Computed single-residue changes in a helical minibinder against the DNA polymerase III chi subunit

The target was the chi subunit of DNA polymerase III from an unclassified Gilvimarinus bacterium; the chain used may be one domain of it. Chi belongs to the clamp-loader assembly of the bacterial replication machinery. The binder was a helical minibinder of 86 residues.

Target sequence: MTRIDFYVLQSNDTQTRFEFACRLLDKAVKGDHQSVVALNSSQDQSTLEHTLLHFRPETYLPFRSHSDKDSAEPIILDTSGQGPYHDILICLKDELPENFSQYQRVIEIVTQDAHTLKSTRAHWAFFKDRGYPVHHHTV

Starting binder sequence: NFLAGLDISGLSPEGKEVARELEEIYEAYKNDPAAPIEEVIRKAHTVIEQHPALYASLSPEQAETLEGVLLEFKRNAWRVYERRRQ

Here is the predicted structure of the unmutated complex.
């Protein structure tokens, strides 16, 4: 059954949320996991791409847009909500992707801004109501 | 030649030099089967760090173009690495 992890950050800004996602992606790549990052818009995707490119100069985190060609990159950035792979879904999307259950693990990253709190609380209620194993981490 | 599909005509002479230096690093990587990808990535960021005046002066369009060059460099270098692993 898909495991759900909520990471609760104390900040209220998108950049901190995206930097934390990069830390999780770095760990996932080092563990040989394939990851999808679900995003609201192409603008958010471009912002995350910039963060990934500059995250750590000594580190390369290979990523590709889902809308491009098929590839072996361990990180796929997706705005469609119909991402591939099965290991890890990082949900930075207001709408929970309908295919979330195809992943072994779904990760939610919570920041304290009103919009993100509202959307991630809706996801939390959804997962709890359906009996998923939800884990909470204060960062 | 990862630059062939990119339009870098809007970059300053210094910006075009950065793009060309990245191309040289990529070609050297292609021609050295023993080179570690981590060293190749570090060389690319060293090039960028050597041009701080450029980055202080970029227009939004120039910044986007140069980010695209860096992205294509890393993507193509990783694909060489991945093929070597097979």
């Amino acid at each position: 059954m898909t495991r759900i992890d909520f990471y609760v950050l104390q900040s209220n800004d998108t950049q901190t949320r995206f930097e934390f996602a990069c830390r999780l992606l770095d760990k996932a790549v080092k563990g040989d996991h394939q990851s999808v990052v679900a995003l609201n818009s192409s603008q958010d995707q471009s912002t995350l791409e910039h963060t990934l490119l500059h995250f750590r100069p000594e580190t390369y985190l290979p990523f590709r847009s889902h809308s491009d060609k098929d590839s072996a990159e361990p990180i796929i950035l997706d705005t469609s909500g119909q991402g591939p792979y099965h290991d890890i879904l990082i949900c930075l999307k207001d709408e929970l992707p309908e295919n979330f259950s195809q992943y072994q693990r779904v990760i939610e990253i919570v920041t304290q801004d009103a919009h993100t709190l509202k959307s991630t609380r809706a996801h939390w209620a959804f997962f709890k109501d359906r009996g998923y194993p939800v884990h909470h981490h204060t960062v | 030649n990862f630059l062939a599909g990119l339009d870098i005509s809007g970059l300053s002479p210094e910006g075009k030099e950065v793009a060309r230096e990245l191309e040289e690093i990529y070609e050297a990587y292609k021609n050295d089967p023993a080179a570690p990808i981590e060293e190749v990535i570090r060389k690319a960021h060293t090039v960028i760090e050597q041009h701080p005046a450029l980055y202080a002066s970029l227009s939004p369009e120039q910044a986007e173009t140069l980010e695209g060059v860096l992205l294509e460099f890393k993507r193509n270098a990783w694909r060489v690495y991945e093929r070597r692993r097979q």

The site on the target combined a helical face (S46, H50, L53, H54), a loop (R56, P57, E58, T59, Y60, P62) and the start of a strand (F63, R64). It therefore offered two histidines, exposed backbone along the loop, an aromatic ring at Y60 and a greasy patch at L53 and F63.

The starting binder met this site with its helices 2 and 4. On helix 2, H45 lay against the target's P57. On helix 4, E67 hydrogen-bonded to H50 and H54, L71 sat on L53 and F63, and K74 hydrogen-bonded to the backbone of L53. Further along, W78 covered Y60, P62, E73 and P74, and R79 formed a salt bridge with E73.

No laboratory measurement was made: structures and outcomes alike were computed, each effect being called from a structure prediction model's own assessment of the interface. "The parent sequence" below means the best design so far, on which each change was made.

1. The change R to H at position 75, within the binding region of the binder, was predicted to disfavor binding to the target. On helix 4, R75 had only loose contact with the target's Y60, F63, R64 and E73. H75 instead hydrogen-bonded to E73 and lay against it. The contacts do not explain the loss, since the new residue appeared better engaged than the old. The parent sequence was kept.

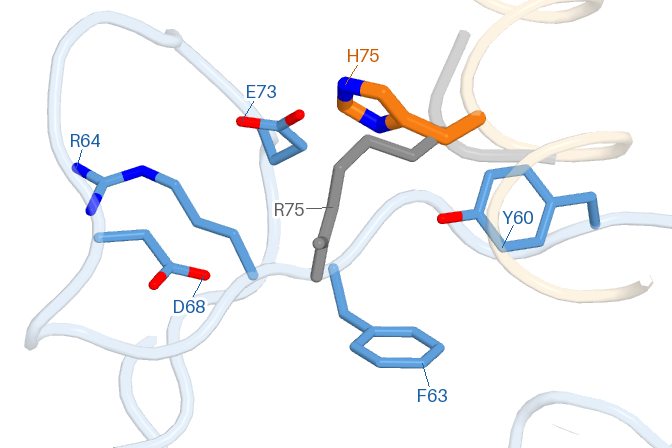
Close-up of R to H at position 75, with the old side chain in gray, the new one in orange and the target's Y60, F63, R64, D68 and E73 in blue. Dashes in these pictures mark polar contacts in a single prediction; a bond that most other predictions lack is treated as absent in the text.

2. Carrying the change I to Y at position 41, the binder was, by prediction, greatly improved in binding relative to the parent sequence. On helix 2, I41 had sat loosely near the target's P57, T59 and Y60; Y41 packed firmly on T59 and Y60. Elsewhere, H45 gained contact with E58, and K74 gained hydrogen bonds to the backbone of P57 and T59. A larger, aromatic side chain probably filled this part of the loop surface better. The change was carried forward.

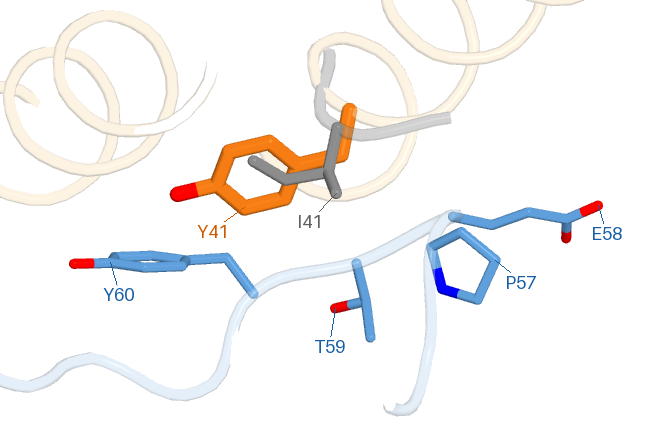
Close-up of I to Y at position 41, with the target's P57, E58, T59 and Y60.

3. Once the change R to E at position 79 was introduced, the predicted interaction between binder and target persisted essentially unaltered. R79, near the end of helix 4, had hydrogen-bonded to the target's S71 and formed a salt bridge with E73. E79 made no steady contact, as might be expected of a negative charge facing E73. W78 also lost its packing on E73 and P74, while Y41 and R42 gained contact with E58, and R75 with Y60. These gains may have offset the losses. The parent sequence was kept.

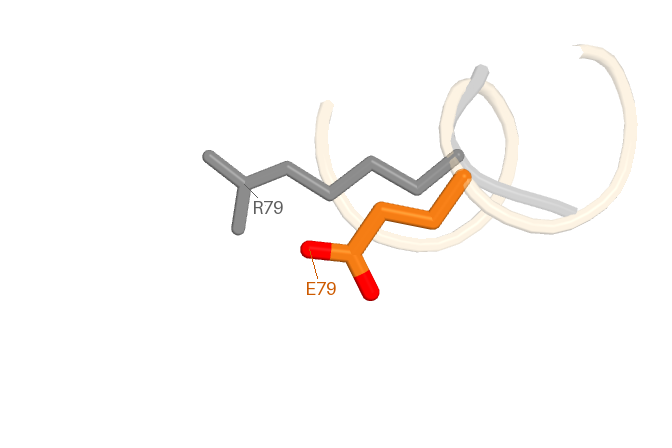
Close-up of R to E at position 79, with the old binder laid onto the new pose and no target residue close enough to be drawn.

4. Our calculations indicated that the change W to L at position 78 favored complex formation with the target. W78, on helix 4, had spread over the target's Y60, P62, E73 and P74, whereas L78 kept only Y60. On helix 2, Y41 gained contact with E58, and H45 exchanged E58 for H54 and a hydrogen bond to the backbone of L53. E67 lost its packing on H54, and R79 its hydrogen bond to S71. The smaller side chain possibly let the rest of the binder settle more closely, though the contacts do not prove this. The change was carried forward.

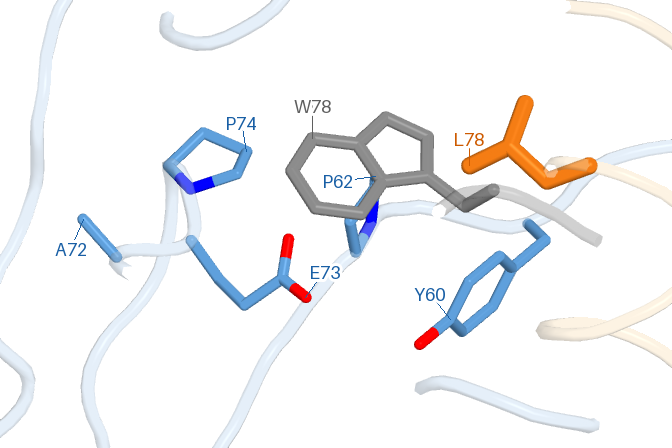
Close-up of W to L at position 78, with the target's Y60, P62, A72, E73 and P74.

5. The change Y to I at position 41, within the binding region of the binder, was predicted to disfavor binding to the target. This restored the starting residue in the newer background. Y41 had packed on the target's E58, T59 and Y60; I41 kept the first two and lost Y60. L70 also lost contact with H54, while E67 gained it. The missing aromatic contact with Y60 is a likely reason for the decline. The parent sequence was kept.

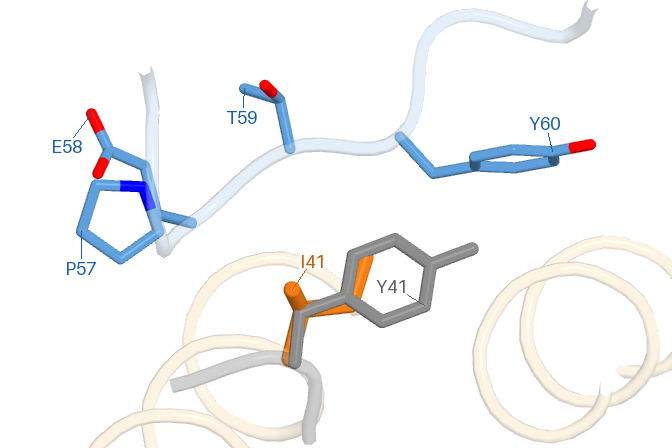
Close-up of Y to I at position 41, with the target's P57, E58, T59 and Y60.

6. Carrying the change R to Y at position 75, the binder was, by prediction, severely impaired in binding relative to the parent sequence. By this stage R75 was well engaged: it packed on the target's Y60, hydrogen-bonded to it, and hydrogen-bonded to the backbone of F63. Y75 came only loosely near P57, and the binder adopted a different pose. Tyrosine lacks arginine's positive charge and its several hydrogen-bonding groups, which may be why the arrangement was lost. The parent sequence was kept.

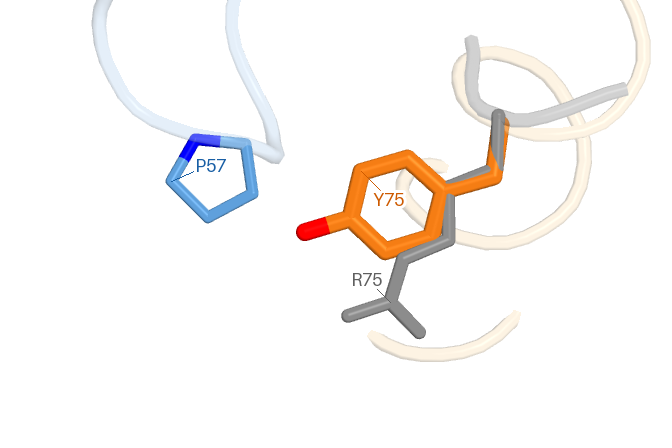
Close-up of R to Y at position 75, with the old binder laid onto the new pose and the target's P57.

7. Once the change K to L at position 74 was introduced, the predicted interaction between binder and target weakened greatly. K74, on helix 4, had hydrogen-bonded to the backbone of the target's L53 and T59 while packing on Y60. With L74 the model could not settle on a reliable arrangement, so no new contacts can be read. Leucine's side chain cannot form hydrogen bonds, which probably left those backbone groups unsatisfied. The parent sequence was kept.

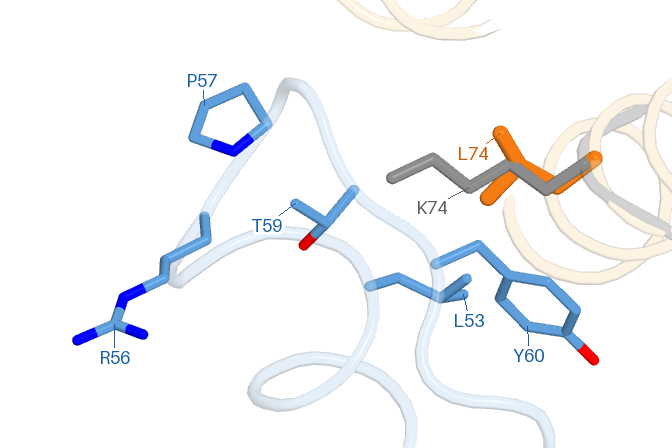
Close-up of K to L at position 74, with the variant laid onto the earlier design's pose and the target's L53, R56, P57, T59 and Y60.

8. Our calculations indicated that the change R to L at position 75 strongly disfavored complex formation with the target. The parent's R75 contacts, with Y60 and the backbone of F63, all disappeared. L75 held no steady contact of its own, and the binder took up a different pose. A greasy side chain without charge or hydrogen-bonding ability was probably a poor substitute here. The parent sequence was kept.

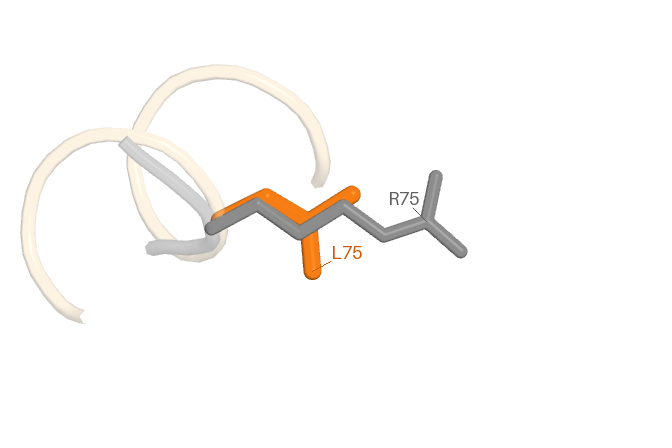
Close-up of R to L at position 75, with the old binder laid onto the new pose and no target residue close enough to be drawn.

9. The change E to D at position 67, within the binding region of the binder, was predicted to favor binding to the target. E67, on helix 4, had hydrogen-bonded to the target's H50 and H54 and packed on H50. D67 kept all of this and added packing on L53. On helix 3, Y55 now packed on both histidines and hydrogen-bonded to H54. Aspartate carries the same charge on a shorter side chain, which may have let the surfaces draw closer. The change was carried forward.

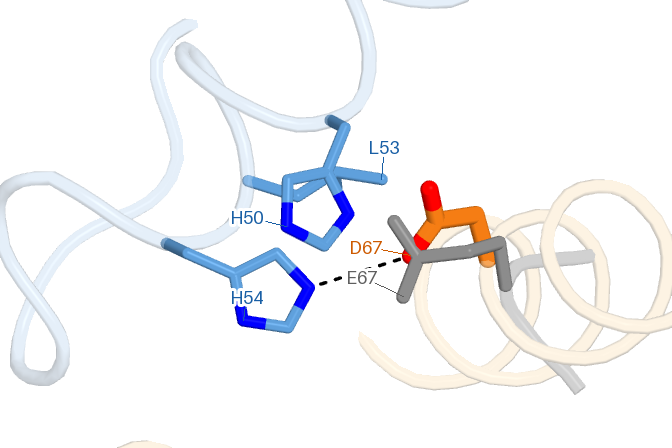
Close-up of E to D at position 67, with the target's H50, L53 and H54.

10. Carrying the change K to R at position 74, the binder was, by prediction, impaired in binding relative to the parent sequence. R74 kept K74's hydrogen bonds to the backbone of the target's L53 and T59, added one to the backbone of P57, and packed on L53 as well as Y60. However, H45 lost its contacts with L53 and H54, and L70 its contact with H54. The bulkier arginine perhaps gained its own contacts at its neighbors' expense. The parent sequence was kept.

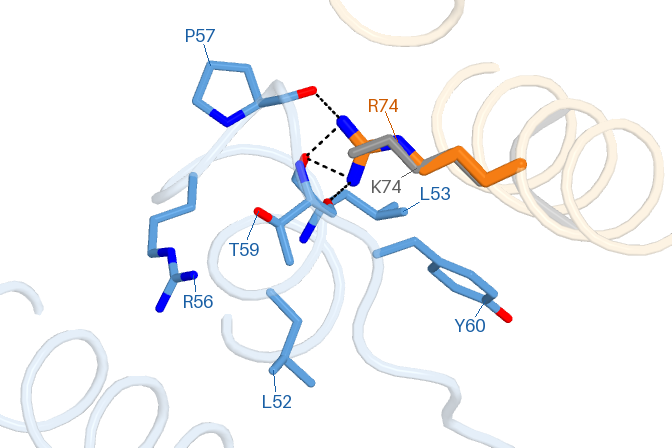
Close-up of K to R at position 74, with the target's L52, L53, R56, P57, T59 and Y60.

11. Once the change R to V at position 42 was introduced, the predicted interaction between binder and target persisted about as before. R42, on helix 2, had formed a salt bridge with the target's E58; V42 merely packed against that residue. The salt bridge therefore seems to have contributed little to the predicted result, perhaps because it lay at the margin of the contact. The parent sequence was kept.

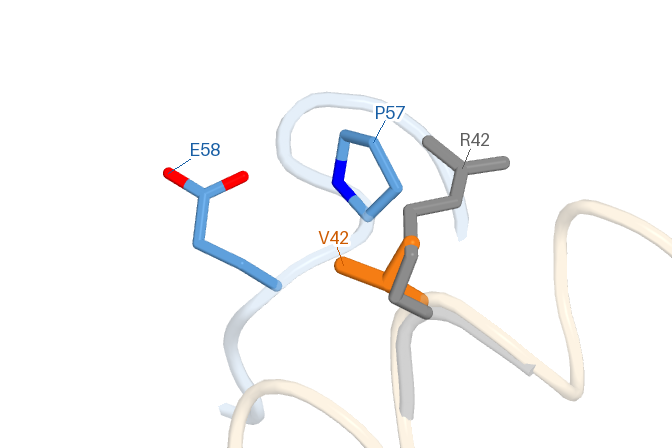
Close-up of R to V at position 42, with the target's P57 and E58.

12. Our calculations indicated that the change E to R at position 38 strongly disfavored complex formation with the target. E38, on helix 2, had been only loosely near the target's E58. R38 appeared in a different pose, forming salt bridges with D68, D70 and E73 and packing on R64 and D68. Opposite charges account for these new contacts, but the old contacts do not show why the earlier arrangement was lost. The parent sequence was kept.

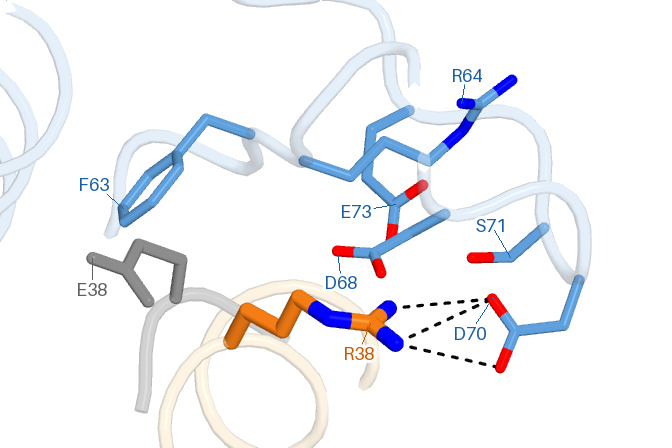
Close-up of E to R at position 38, with the old binder laid onto the new pose and the target's F63, R64, D68, D70, S71 and E73.

13. The change Y to F at position 41, within the binding region of the binder, was predicted to have a largely neutral influence on binding to the target. F41 packed on the target's E58, T59 and Y60, just as Y41 had. The two side chains differ only by a hydroxyl group, so the aromatic ring appears to do most of the work here. The parent sequence was kept.

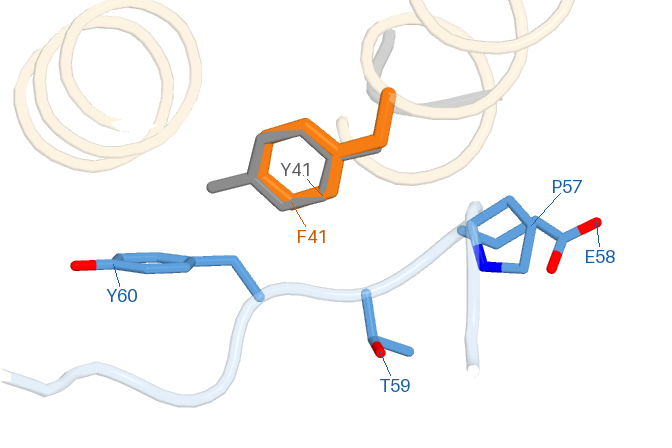
Close-up of Y to F at position 41, with the target's P57, E58, T59 and Y60.

14. Carrying the change R to Q at position 75, the binder was, by prediction, severely impaired in binding relative to the parent sequence. Q75 made no steady contact, the links to the target's Y60 and F63 were gone, and the pose differed. Glutamine is polar and can hydrogen-bond, but it is shorter than arginine and uncharged; polarity alone was apparently not enough. The parent sequence was kept.

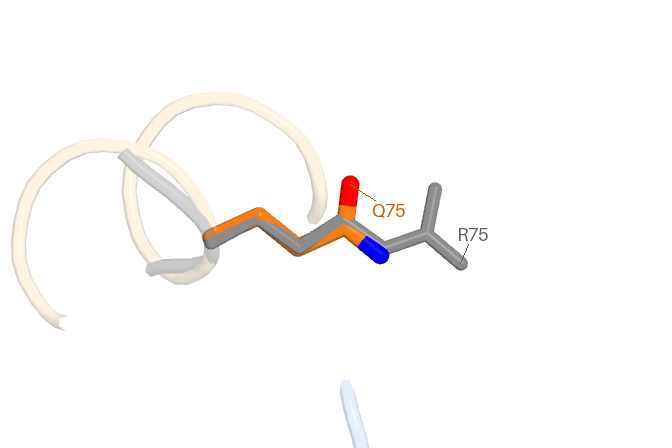
Close-up of R to Q at position 75, with the old binder laid onto the new pose and no target residue close enough to be drawn.

15. Once the change E to D at position 64 was introduced, the predicted interaction between binder and target persisted nearly unaltered. E64, on helix 4, had hydrogen-bonded to the target's S46 and packed on it. D64 kept the hydrogen bond but lost the packing, as its shorter side chain might suggest. The parent sequence was kept.

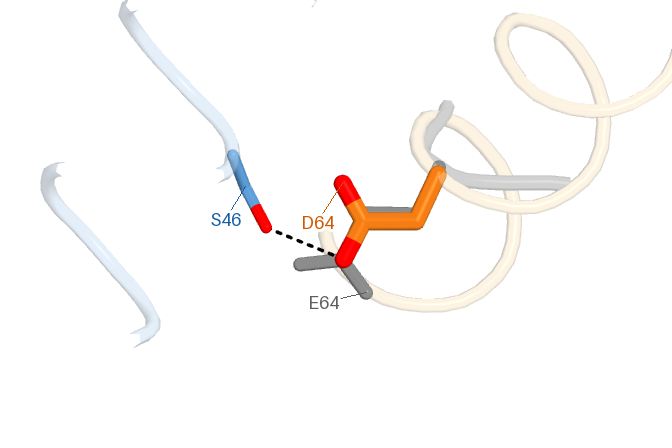
Close-up of E to D at position 64, with the target's S46.

16. Our calculations indicated that the change E to K at position 64 was about neutral toward complex formation with the target. K64 reversed the charge and gave up the hydrogen bond to S46, staying only loosely near it. The contact with S46 thus seems to add little to the predicted interface. The parent sequence was kept.

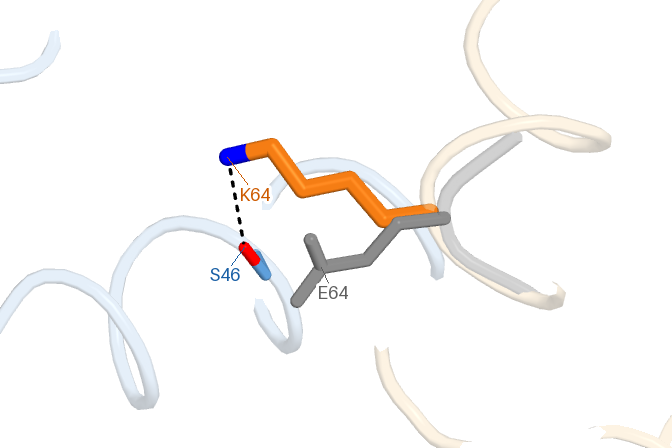
Close-up of E to K at position 64, with the target's S46.

17. The change E to N at position 38, within the binding region of the binder, was predicted to disfavor binding to the target strongly. N38 packed on the target's F63 and hydrogen-bonded to its backbone, but in a different pose from the parent's. Asparagine is close to glutamate in size but lacks its negative charge, which may matter. E38's loose contact with E58 does not explain how. The parent sequence was kept.

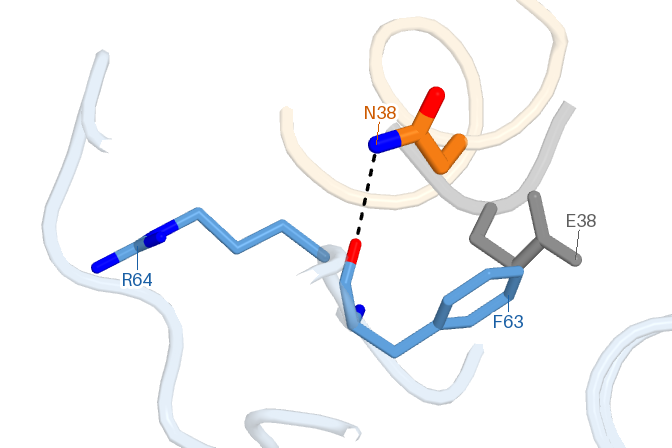
Close-up of E to N at position 38, with the old binder laid onto the new pose and the target's F63 and R64.

18. Carrying the change D to A at position 67, the binder was, by prediction, severely impaired in binding relative to the parent sequence. D67 had hydrogen-bonded to the target's H50 and H54 and packed on H50 and L53. With A67 no dependable arrangement was predicted. Alanine's small, nonpolar side chain offers the histidines neither charge nor a hydrogen bond, which is the likely reason. The parent sequence was kept.

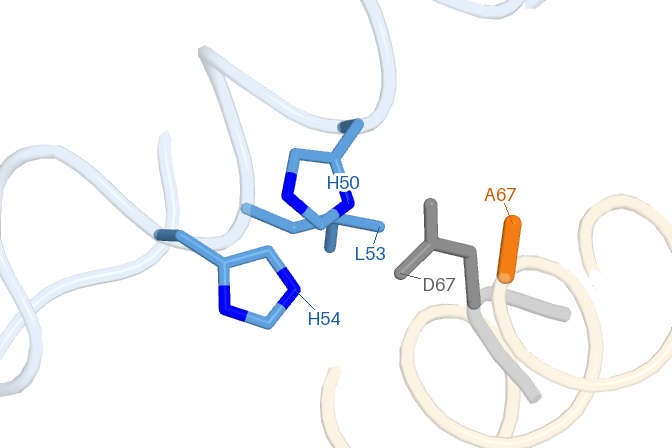
Close-up of D to A at position 67, with the variant laid onto the earlier design's pose and the target's H50, L53 and H54.

19. Once the change R to H at position 75 was introduced, this time in the newer background, the predicted interaction between binder and target weakened. H75 held no steady contact, the pose shifted, and R42 lost its salt bridge with E58. Histidine is shorter than arginine and carries at most a partial charge near neutral pH, so it probably could not replace the contacts with Y60 and F63. The parent sequence was kept.

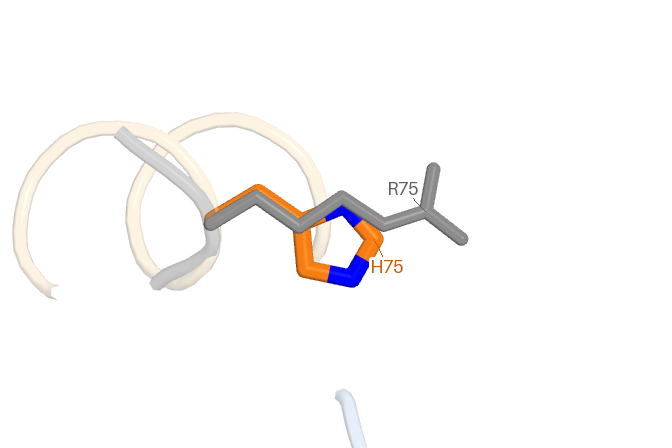
Close-up of R to H at position 75 in the newer background, with the old binder laid onto the new pose and no target residue close enough to be drawn.

The best design overall was the parent sequence left standing after trial 19. It differed from the starting binder by three changes: I to Y at position 41, W to L at position 78 and E to D at position 67. It was predicted to bind far better than the start, with a confidently modelled interface, although real binding remains unknown.

Best binder sequence: NFLAGLDISGLSPEGKEVARELEEIYEAYKNDPAAPIEEVYRKAHTVIEQHPALYASLSPEQAETLDGVLLEFKRNALRVYERRRQ

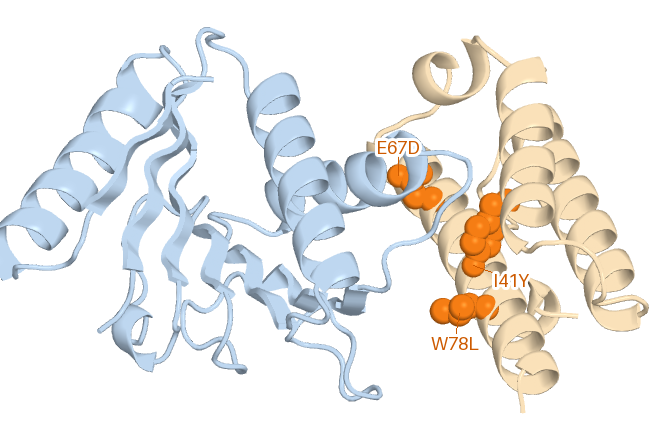
The whole final complex, with the target in pale blue, the binder in pale orange and the side chains that differ from the start shown as orange spheres.

What this target wants from a binder, as far as the predictions favor anything, is a few well-matched polar contacts set around a greasy center. Facing the target's H50 and H54, position 67 called for a short acidic side chain: aspartate was favored over glutamate, and alanine was strongly disfavored. Position 74 called for lysine, which reached the backbone of L53 and T59; leucine was far worse, and arginine was worse despite keeping those hydrogen bonds.

Position 75 called for arginine, beside Y60 and the backbone of F63. Histidine, tyrosine, leucine and glutamine were all disfavored there, although the contacts did not explain the first histidine result. Position 41 called for an aromatic ring over T59 and Y60, with tyrosine and phenylalanine about equal and isoleucine worse. At position 78, leucine against Y60 was favored over the broader tryptophan, on the strength of a single comparison.

Other contacts of the best design were never tested by a change at their own positions: L70 and L71 over L53 and its neighbors, H45 near L53, H54 and P57, and Y55 against the two histidines. They are reasonable to keep, but their individual worth is unknown.

Position 38 is a caution. Glutamate made little contact there, yet both arginine and asparagine were strongly disfavored and came with a different pose, so it is best left alone. Positions 42 and 64 tolerated the changes tried, as did position 79 in an earlier background, so their polar contacts with E58, S46 and E73 appear to be optional. The predictions favor avoiding greasy replacements at 74 and 75, loss of the acidic group at 67, and the assumption that more contacts at one residue mean a better interface.